# Reshaping a nanobody against a MoaD/ThiS family protein

The surface this nanobody covers is a strand, the loop that follows it and one face of a helix, where charged side chains surround a few greasy ones. It belongs to our target, a MoaD/ThiS family protein from Thermoprotei.

Target: MVVVKVFGYIADIVGWDEKSVDVKGEAELRELLESIVEQEKLVRIIELIGKGQAKILVNGVEASLSTIMQQGDEVAIIPLPSGG

Starting nanobody: QVQLVESGGGLVQAGGSLRLSCAASGRSSSHHNMGWFRQAPGKERESVAAISRRERIFHYADSVKGRFTISRDNSKNTVYLQMNSLKPEDTAVYYCAAHDYGLLIFYEGDPYWGQGTQVTVSS

Predicted structure:
Amino acid sequence: MVVVKVFGYIADIVGWDEKSVDVKGEAELRELLESIVEQEKLVRIIELIGKGQAKILVNGVEASLSTIMQQGDEVAIIPLPSGG
Amino acid sequence: QVQLVESGGGLVQAGGSLRLSCAASGRSSSHHNMGWFRQAPGKERESVAAISRRERIFHYADSVKGRFTISRDNSKNTVYLQMNSLKPEDTAVYYCAAHDYGLLIFYEGDPYWGQGTQVTVSS
Repeated sequence: MVVVKVFGYIADIVGWDEKSVDVKGEAELRELLESIVEQEKLVRIIELIGKGQAKILVNGVEASLSTIMQQGDEVAIIPLPSGG
Repeated sequence: QVQLVESGGGLVQAGGSLRLSCAASGRSSSHHNMGWFRQAPGKERESVAAISRRERIFHYADSVKGRFTISRDNSKNTVYLQMNSLKPEDTAVYYCAAHDYGLLIFYEGDPYWGQGTQVTVSS
């Protein structure tokens, strides 16, 4: 399965802190997130990423919504300090 | 607007198999994530299985994993649930559901619902 973990205030936005799904072959990260996050909440997360207030890691490496996912991958969506 | 019609329910002995079908009409089901839910008497409706619109992302409830298989045929606008090794605990009304973009599993959205099909598993 692919495990998606959400940290900090982002968990409050989505209403959960961990979800798991199975992937057959390959899928883009965007498609995976669309299947477990409500569209309006996903738009909010994407805006946070664009402002440098959150980022996505896949298997510990910074990733984008176009990253190709496969079975066994881990996703983390983490908040970043705004003050920098 | 999507209309969903379930079929394939019935009475089966424990250990048996059934295949449920859910025919979608109206807008193409290929634009929706699809899933199966069930509700036993006196219990809350629960997610059973879900499949993404592009058939690449799946979810199964722990209680059915390894026994049930969800699939879809977008050319026929139909989603299926193959149920093997049925147990009396699987007795419920099974509902097909379709979500607009985003949700694979029913959490807080309002999916389109079918009317349900009864599955009864005798001991």

Numbering is sequential along each chain, with no antibody scheme. The nanobody's CDR2 loop begins with its backbone paired to the target's Asp22 and Lys24, while CDR3 meets the helix at Ser35. All structures and outcomes here are computed, and none has been measured. Every swap is in the nanobody, and each design is compared with the current lead, initially the starting sequence.

## 1. Positions 52 and 55

We begin in CDR2 with serine 52 to arginine and glutamate 55 to glycine. Ser52 grazes the target's Glu31, and Glu55 its Lys24. Better binder, worse binder, or equivalent?

Prediction: Worse binder.

No reliable pose emerges. Arginine may be too bulky here, but the two swaps cannot be separated.

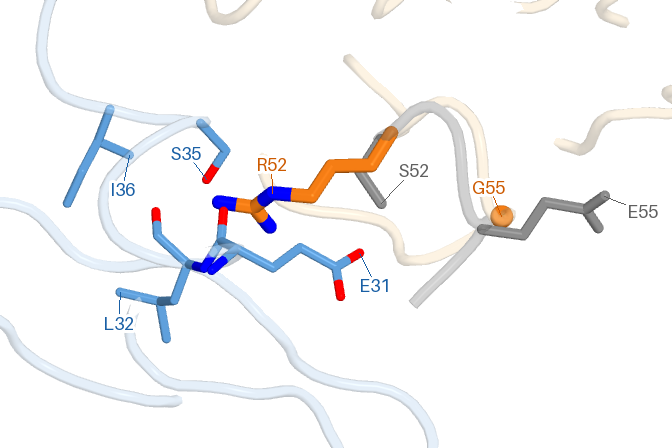
Serine 52 to arginine and glutamate 55 to glycine, overlaid on the earlier pose near target Glu31 and Ser35, with old side chains gray, new ones orange and target residues blue. These views use one predicted model apiece and draw its polar contacts as dashes; only those that persist from model to model count as bonds in the text.

## 2. Position 102

In CDR3, Gly102 brushes the target's Glu34 and Ser35. With glycine 102 to serine, is binding increased, decreased, or unchanged?

Prediction: About unchanged.

Ser102 only skims Glu34, and the nanobody's Arg56 slips off target Ala27. A small side chain seems to fit without adding much, so the lead stays.

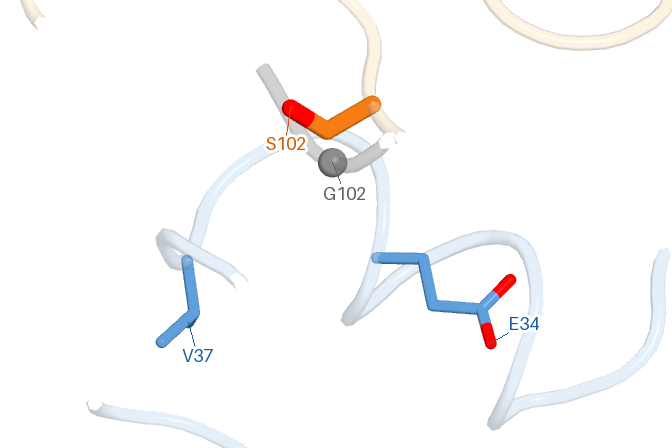
Glycine 102 to serine, with target Glu34 and Val37.

## 3. Positions 56 and 58

Arg56 hydrogen-bonds to the target's backbone at Lys24 and Glu26 and rests against Glu26 and Ala27. Phe58 pairs backbones with target Asp22 and leans on Lys24. Arginine 56 to histidine plus phenylalanine 58 to alanine: keep or toss?

Prediction: Toss; binding worsens.

The complex becomes uncertain. Shortening both side chains may strip support from the backbone pairing.

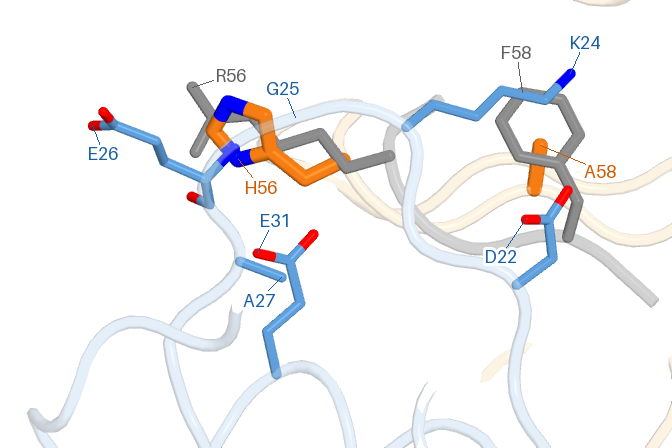
Arginine 56 to histidine and phenylalanine 58 to alanine, with target Asp22, Lys24 and Glu26.

## 4. Position 58

What should phenylalanine 58 to alanine do by itself, removing the ring that lies against the target's Lys24?

Prediction: Probably weaken binding.

Again there is no trustworthy pose. In this setting, the ring's contact with the lysine's hydrocarbon stem may help seat CDR2.

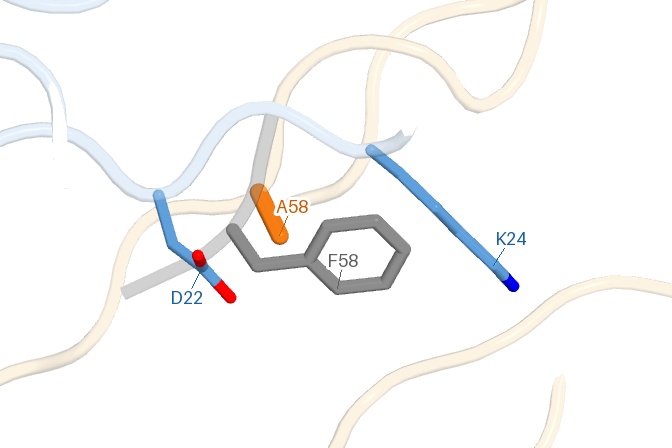
Phenylalanine 58 to alanine, with target Asp22 and Lys24.

## 5. Positions 56 and 58

The same two residues hold the target from Asp22 to Ala27. If we swap arginine 56 to serine and phenylalanine 58 to tyrosine, do we lose affinity?

Prediction: Yes, affinity falls.

The placement is unresolved. Tyrosine preserves the ring, so either its hydroxyl or the shorter residue at 56 could be responsible.

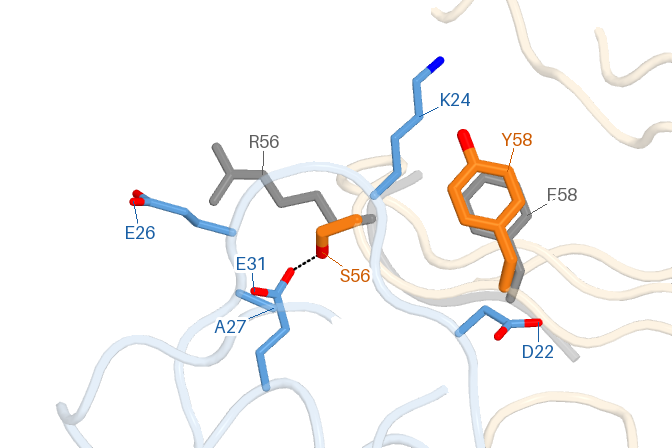
Arginine 56 to serine and phenylalanine 58 to tyrosine, with target Asp22, Lys24 and Glu26.

## 6. Positions 56 and 102

Next come arginine 56 to threonine, against the target's loop, and glycine 102 to asparagine, at the edge of its helix. Is this binder better, worse, or equivalent?

Prediction: Worse.

With both nanobody loops altered and no dependable pose, the cause stays open.

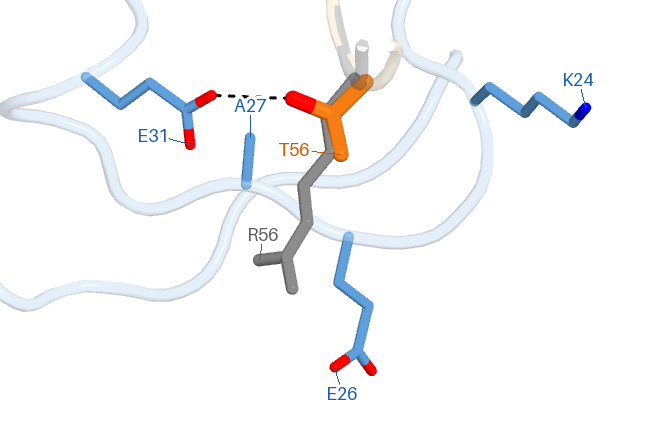
Arginine 56 to threonine, with target Lys24, Glu26 and Ala27.

## 7. Position 58

Phenylalanine 58 to tryptophan enlarges the ring beside the target's Lys24. Does binding increase, decrease, or stay unchanged?

Prediction: It decreases.

This design also fails to settle on the target. Both shrinking and enlarging Phe58 hurt, suggesting that the starting arrangement is sensitive to shape here.

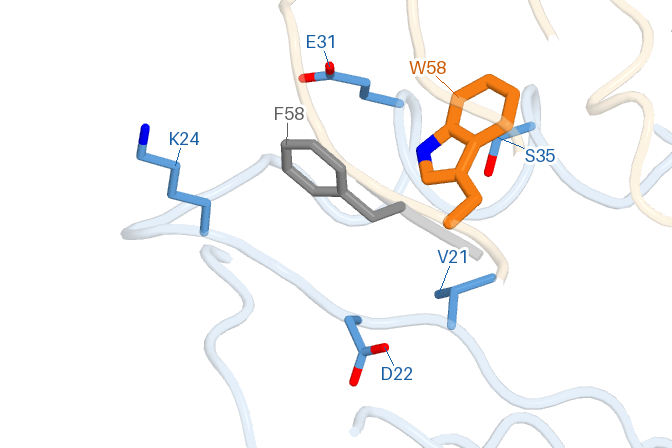
Phenylalanine 58 to tryptophan, overlaid on the earlier pose near target Asp22 and Lys24.

## 8. Positions 56 and 111

Arg56 lies along the target's Lys24 to Ala27 loop, while Pro111 in CDR3 has no lasting contact. Arginine 56 to valine with proline 111 to alanine: keep or toss?

Prediction: Keep; binding improves.

Val56 retains only the backbone bond to Lys24, and Ala111 stays clear, so contacts don't explain the gain. Valine may favor an extended backbone, or losing proline may relax CDR3. This becomes the current lead.

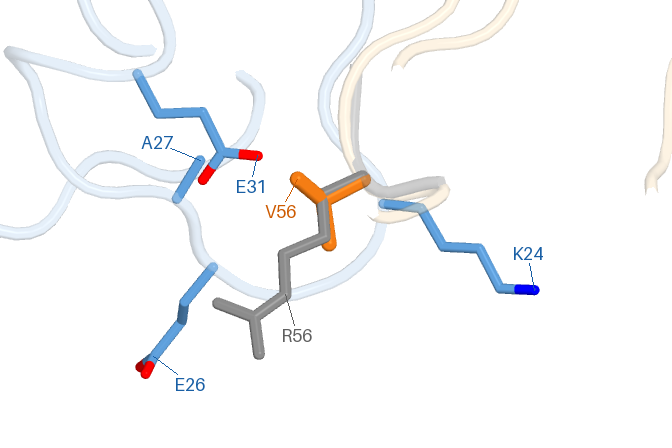
Arginine 56 to valine, with target Lys24, Glu26 and Ala27.

## 9. Positions 57 and 105

Ile57 nestles among the target's Val21, Ala27, Glu31, Leu32 and Ser35, while Ile105 in CDR3 holds nothing consistently. What would you expect from isoleucine 57 to leucine and isoleucine 105 to glutamate?

Prediction: Probably stronger binding.

Leu57 contacts Val21 and Glu31, and Glu105 forms a salt bridge with target Lys19. CDR3 shifts its grip: Leu104 gains Lys19 and Ile36, while Tyr101 and Phe106 lose contacts. The charge pair may help, though neither swap is isolated. Both carry forward.

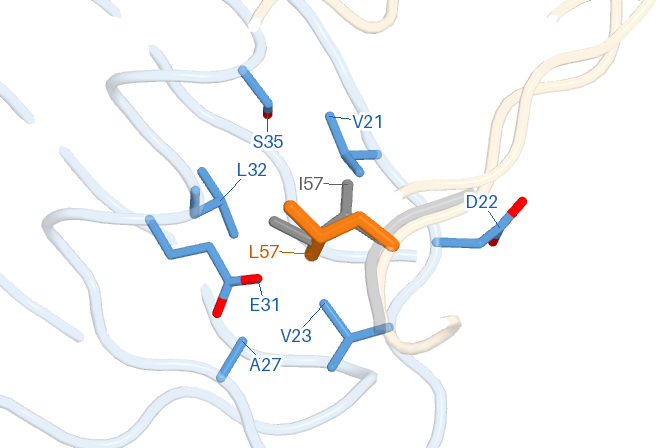
Isoleucine 57 to leucine, with target Val21, Val23, Glu31 and Leu32.

## 10. Position 110

Asp110 in CDR3 has no persistent contact with the target. Does aspartate 110 to alanine cost affinity?

Prediction: Yes, affinity falls.

Ala110 is equally detached, and the nanobody's Leu57 even gains target Val23. The contacts offer no explanation, though aspartate might support CDR3's shape. Asp110 stays.

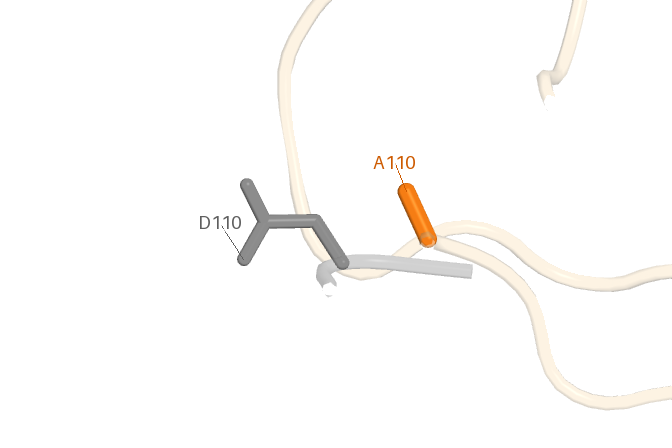
Aspartate 110 to alanine, with no target residue close enough to draw.

## 11. Position 102

Gly102 now just grazes the target's Ser35. Does glycine 102 to threonine make a better, worse, or equivalent binder?

Prediction: A far worse binder.

No convincing pose remains. Serine was tolerated earlier, so threonine's extra branch may crowd the helix as this lead sits.

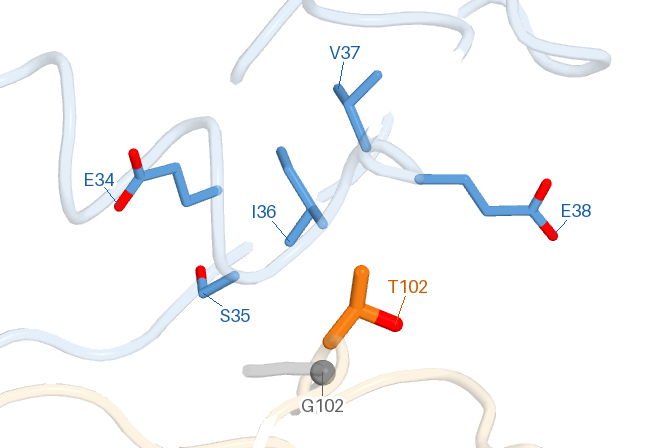
Glycine 102 to threonine, with target Glu34 through Glu38.

## 12. Positions 55, 58 and 102

This design combines glutamate 55 to glycine, phenylalanine 58 to alanine and glycine 102 to threonine. Glu55 skims the target's Lys24, Phe58 holds Asp22 and Lys24, and Gly102 brushes Ser35. Is binding increased, decreased, or unchanged?

Prediction: Increased.

Thr102 now fits against the target from Ser35 to Glu38. Ala58 keeps the backbone bond to Asp22, and Gly55 stays marginal. Elsewhere in CDR2, Ile51 meets target Lys24, Arg54 bonds to Glu26's backbone, and Val56 adds a backbone bond to Gly25. CDR3 loses some contacts, including Glu105's salt bridge.

Each swap previously appeared in a losing design, and Thr102 alone hurt this very lead. A trimmer, more flexible CDR2 may let the nanobody reseat and make room for threonine. All three join the lead.

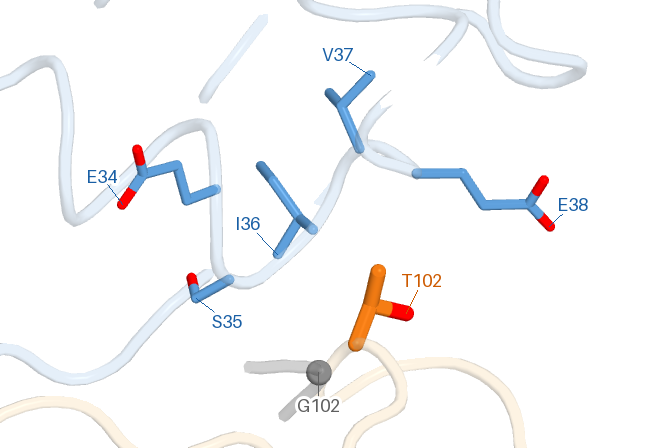
Glycine 102 to threonine, with target Ser35, Ile36, Val37 and Glu38.

## 13. Positions 29 and 56

Ser29 in CDR1 has no regular contact, while Val56 pairs backbones with the target's Lys24 and Gly25. Serine 29 to alanine plus valine 56 to histidine: keep or toss?

Prediction: Toss; binding worsens sharply.

His56 preserves the pairing and adds contacts with target Glu26. However, the nanobody's Arg54 loses its bond to Glu26, Tyr60 leaves Asp22, and Lys65 leaves Met1. Histidine may displace its neighbors, but Ala29 could also contribute.

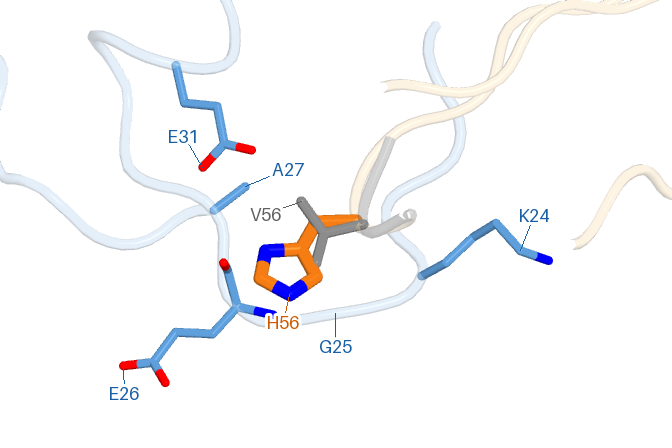
Valine 56 to histidine, with target Lys24, Gly25 and Glu26.

## 14. Position 104

Leu104 in CDR3 rests on the target's Lys19 and Ile36. What might leucine 104 to threonine do?

Prediction: Probably strengthen binding.

Thr104 gives up Ile36 but stays against Lys19 and hydrogen-bonds to it. A small polar side chain likely suits this charged neighbor better than a purely greasy one. The lead takes Thr104.

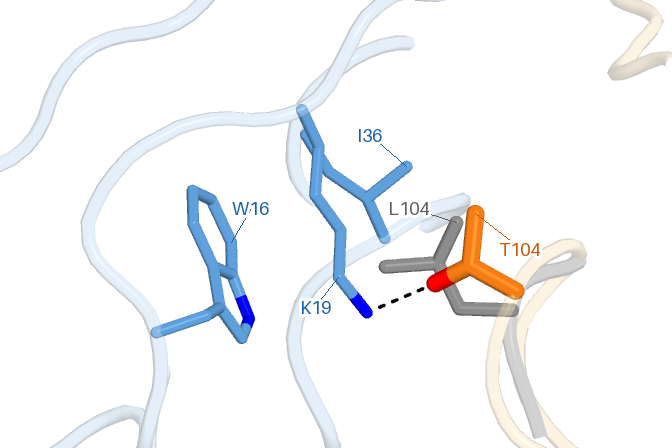
Leucine 104 to threonine, with target Trp16, Lys19 and Ile36.

## 15. Position 109

Gly109 in CDR3 sits away from the target. If we swap glycine 109 to arginine, do we lose affinity?

Prediction: No, affinity is roughly kept.

Arg109 finds no steady partner and presumably faces solvent. The lead keeps glycine.

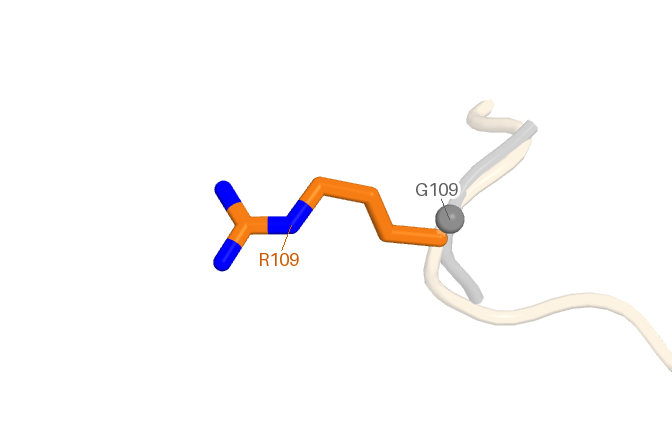
Glycine 109 to arginine, with no target residue close enough to draw.

## 16. Position 52

In the current lead, Ser52 has no stable hold on the target. Serine 52 to asparagine: better, worse, or equivalent?

Prediction: Better binder.

Asn52 hydrogen-bonds to the target's Glu31. Its amide probably reaches a carboxylate that serine is too short to engage, without arginine's bulk. This is the new lead.

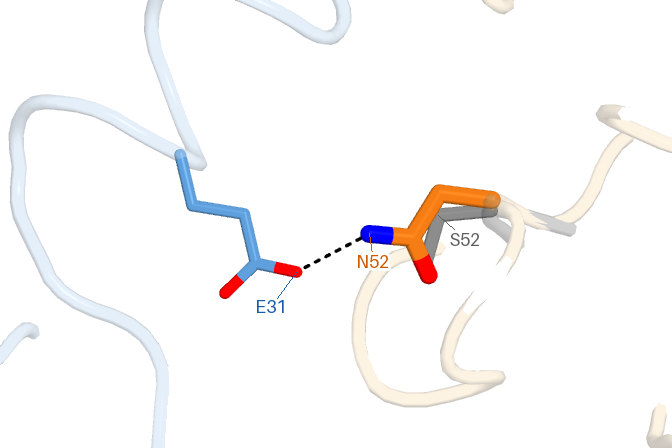
Serine 52 to asparagine, with target Glu31.

## 17. Position 99

His99 in CDR3 makes no sustained target contact. With histidine 99 to phenylalanine, is binding increased, decreased, or unchanged?

Prediction: Essentially unchanged.

Phe99 also stays off the target, which probably makes the exchange of rings unimportant. His99 remains.

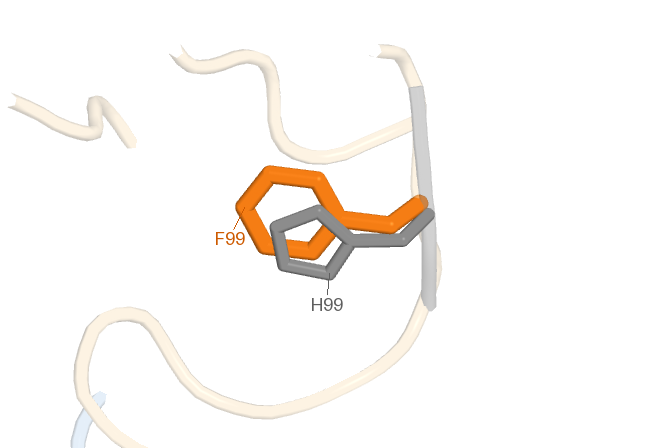
Histidine 99 to phenylalanine, with no target residue close enough to draw.

## What this target wants

Design 16 is the overall best, predicted to bind far better than the start, with a confidently modelled interface.

Final nanobody: QVQLVESGGGLVQAGGSLRLSCAASGRSSSHHNMGWFRQAPGKERESVAAINRRGVLAHYADSVKGRFTISRDNSKNTVYLQMNSLKPEDTAVYYCAAHDYTLTEFYEGDAYWGQGTQVTVSS

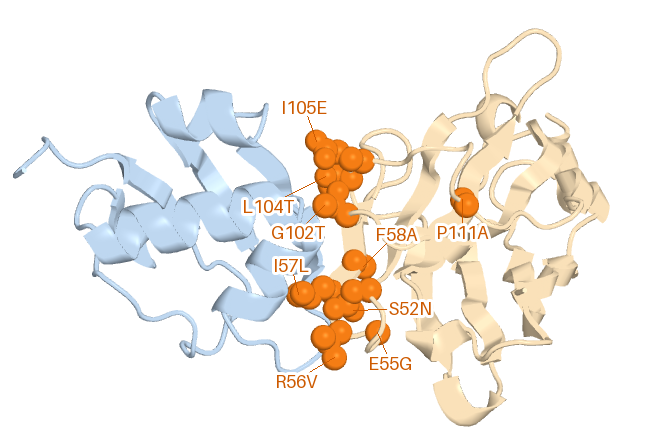
The final complex, with the target pale blue, the nanobody pale orange and side chains that differ from the start as orange spheres.

The predictions favor a CDR2 that pairs its backbone with the target's Asp22, Lys24 and Gly25, here through compact Val56 and Ala58. Between them, hydrophobic Leu57 fills the patch around target Val21, Val23, Ala27 and Leu32. The target's Glu31 suits hydrogen-bond donors and positive charge, supplied by Asn52 and a salt bridge from Arg54.

In CDR3, the models favor small threonines: Thr102 against the end of the target's helix and Thr104 bonded to its Lys19. The nanobody's Leu103 adds a backbone bond to Ser35, and Tyr107 bonds to Glu38. Glu105 ends up near that same negative Glu38, so its earlier salt bridge is no rule to copy.

The predictions argue against installing Thr102 without Gly55 and Ala58, changing Phe58 alone in the starting design, or replacing Asp110 with alanine. Histidine at 56 and arginine at 52 are suspect, though neither was tried alone. Above all, the models favor CDR2 and CDR3 side chains that fit the target together.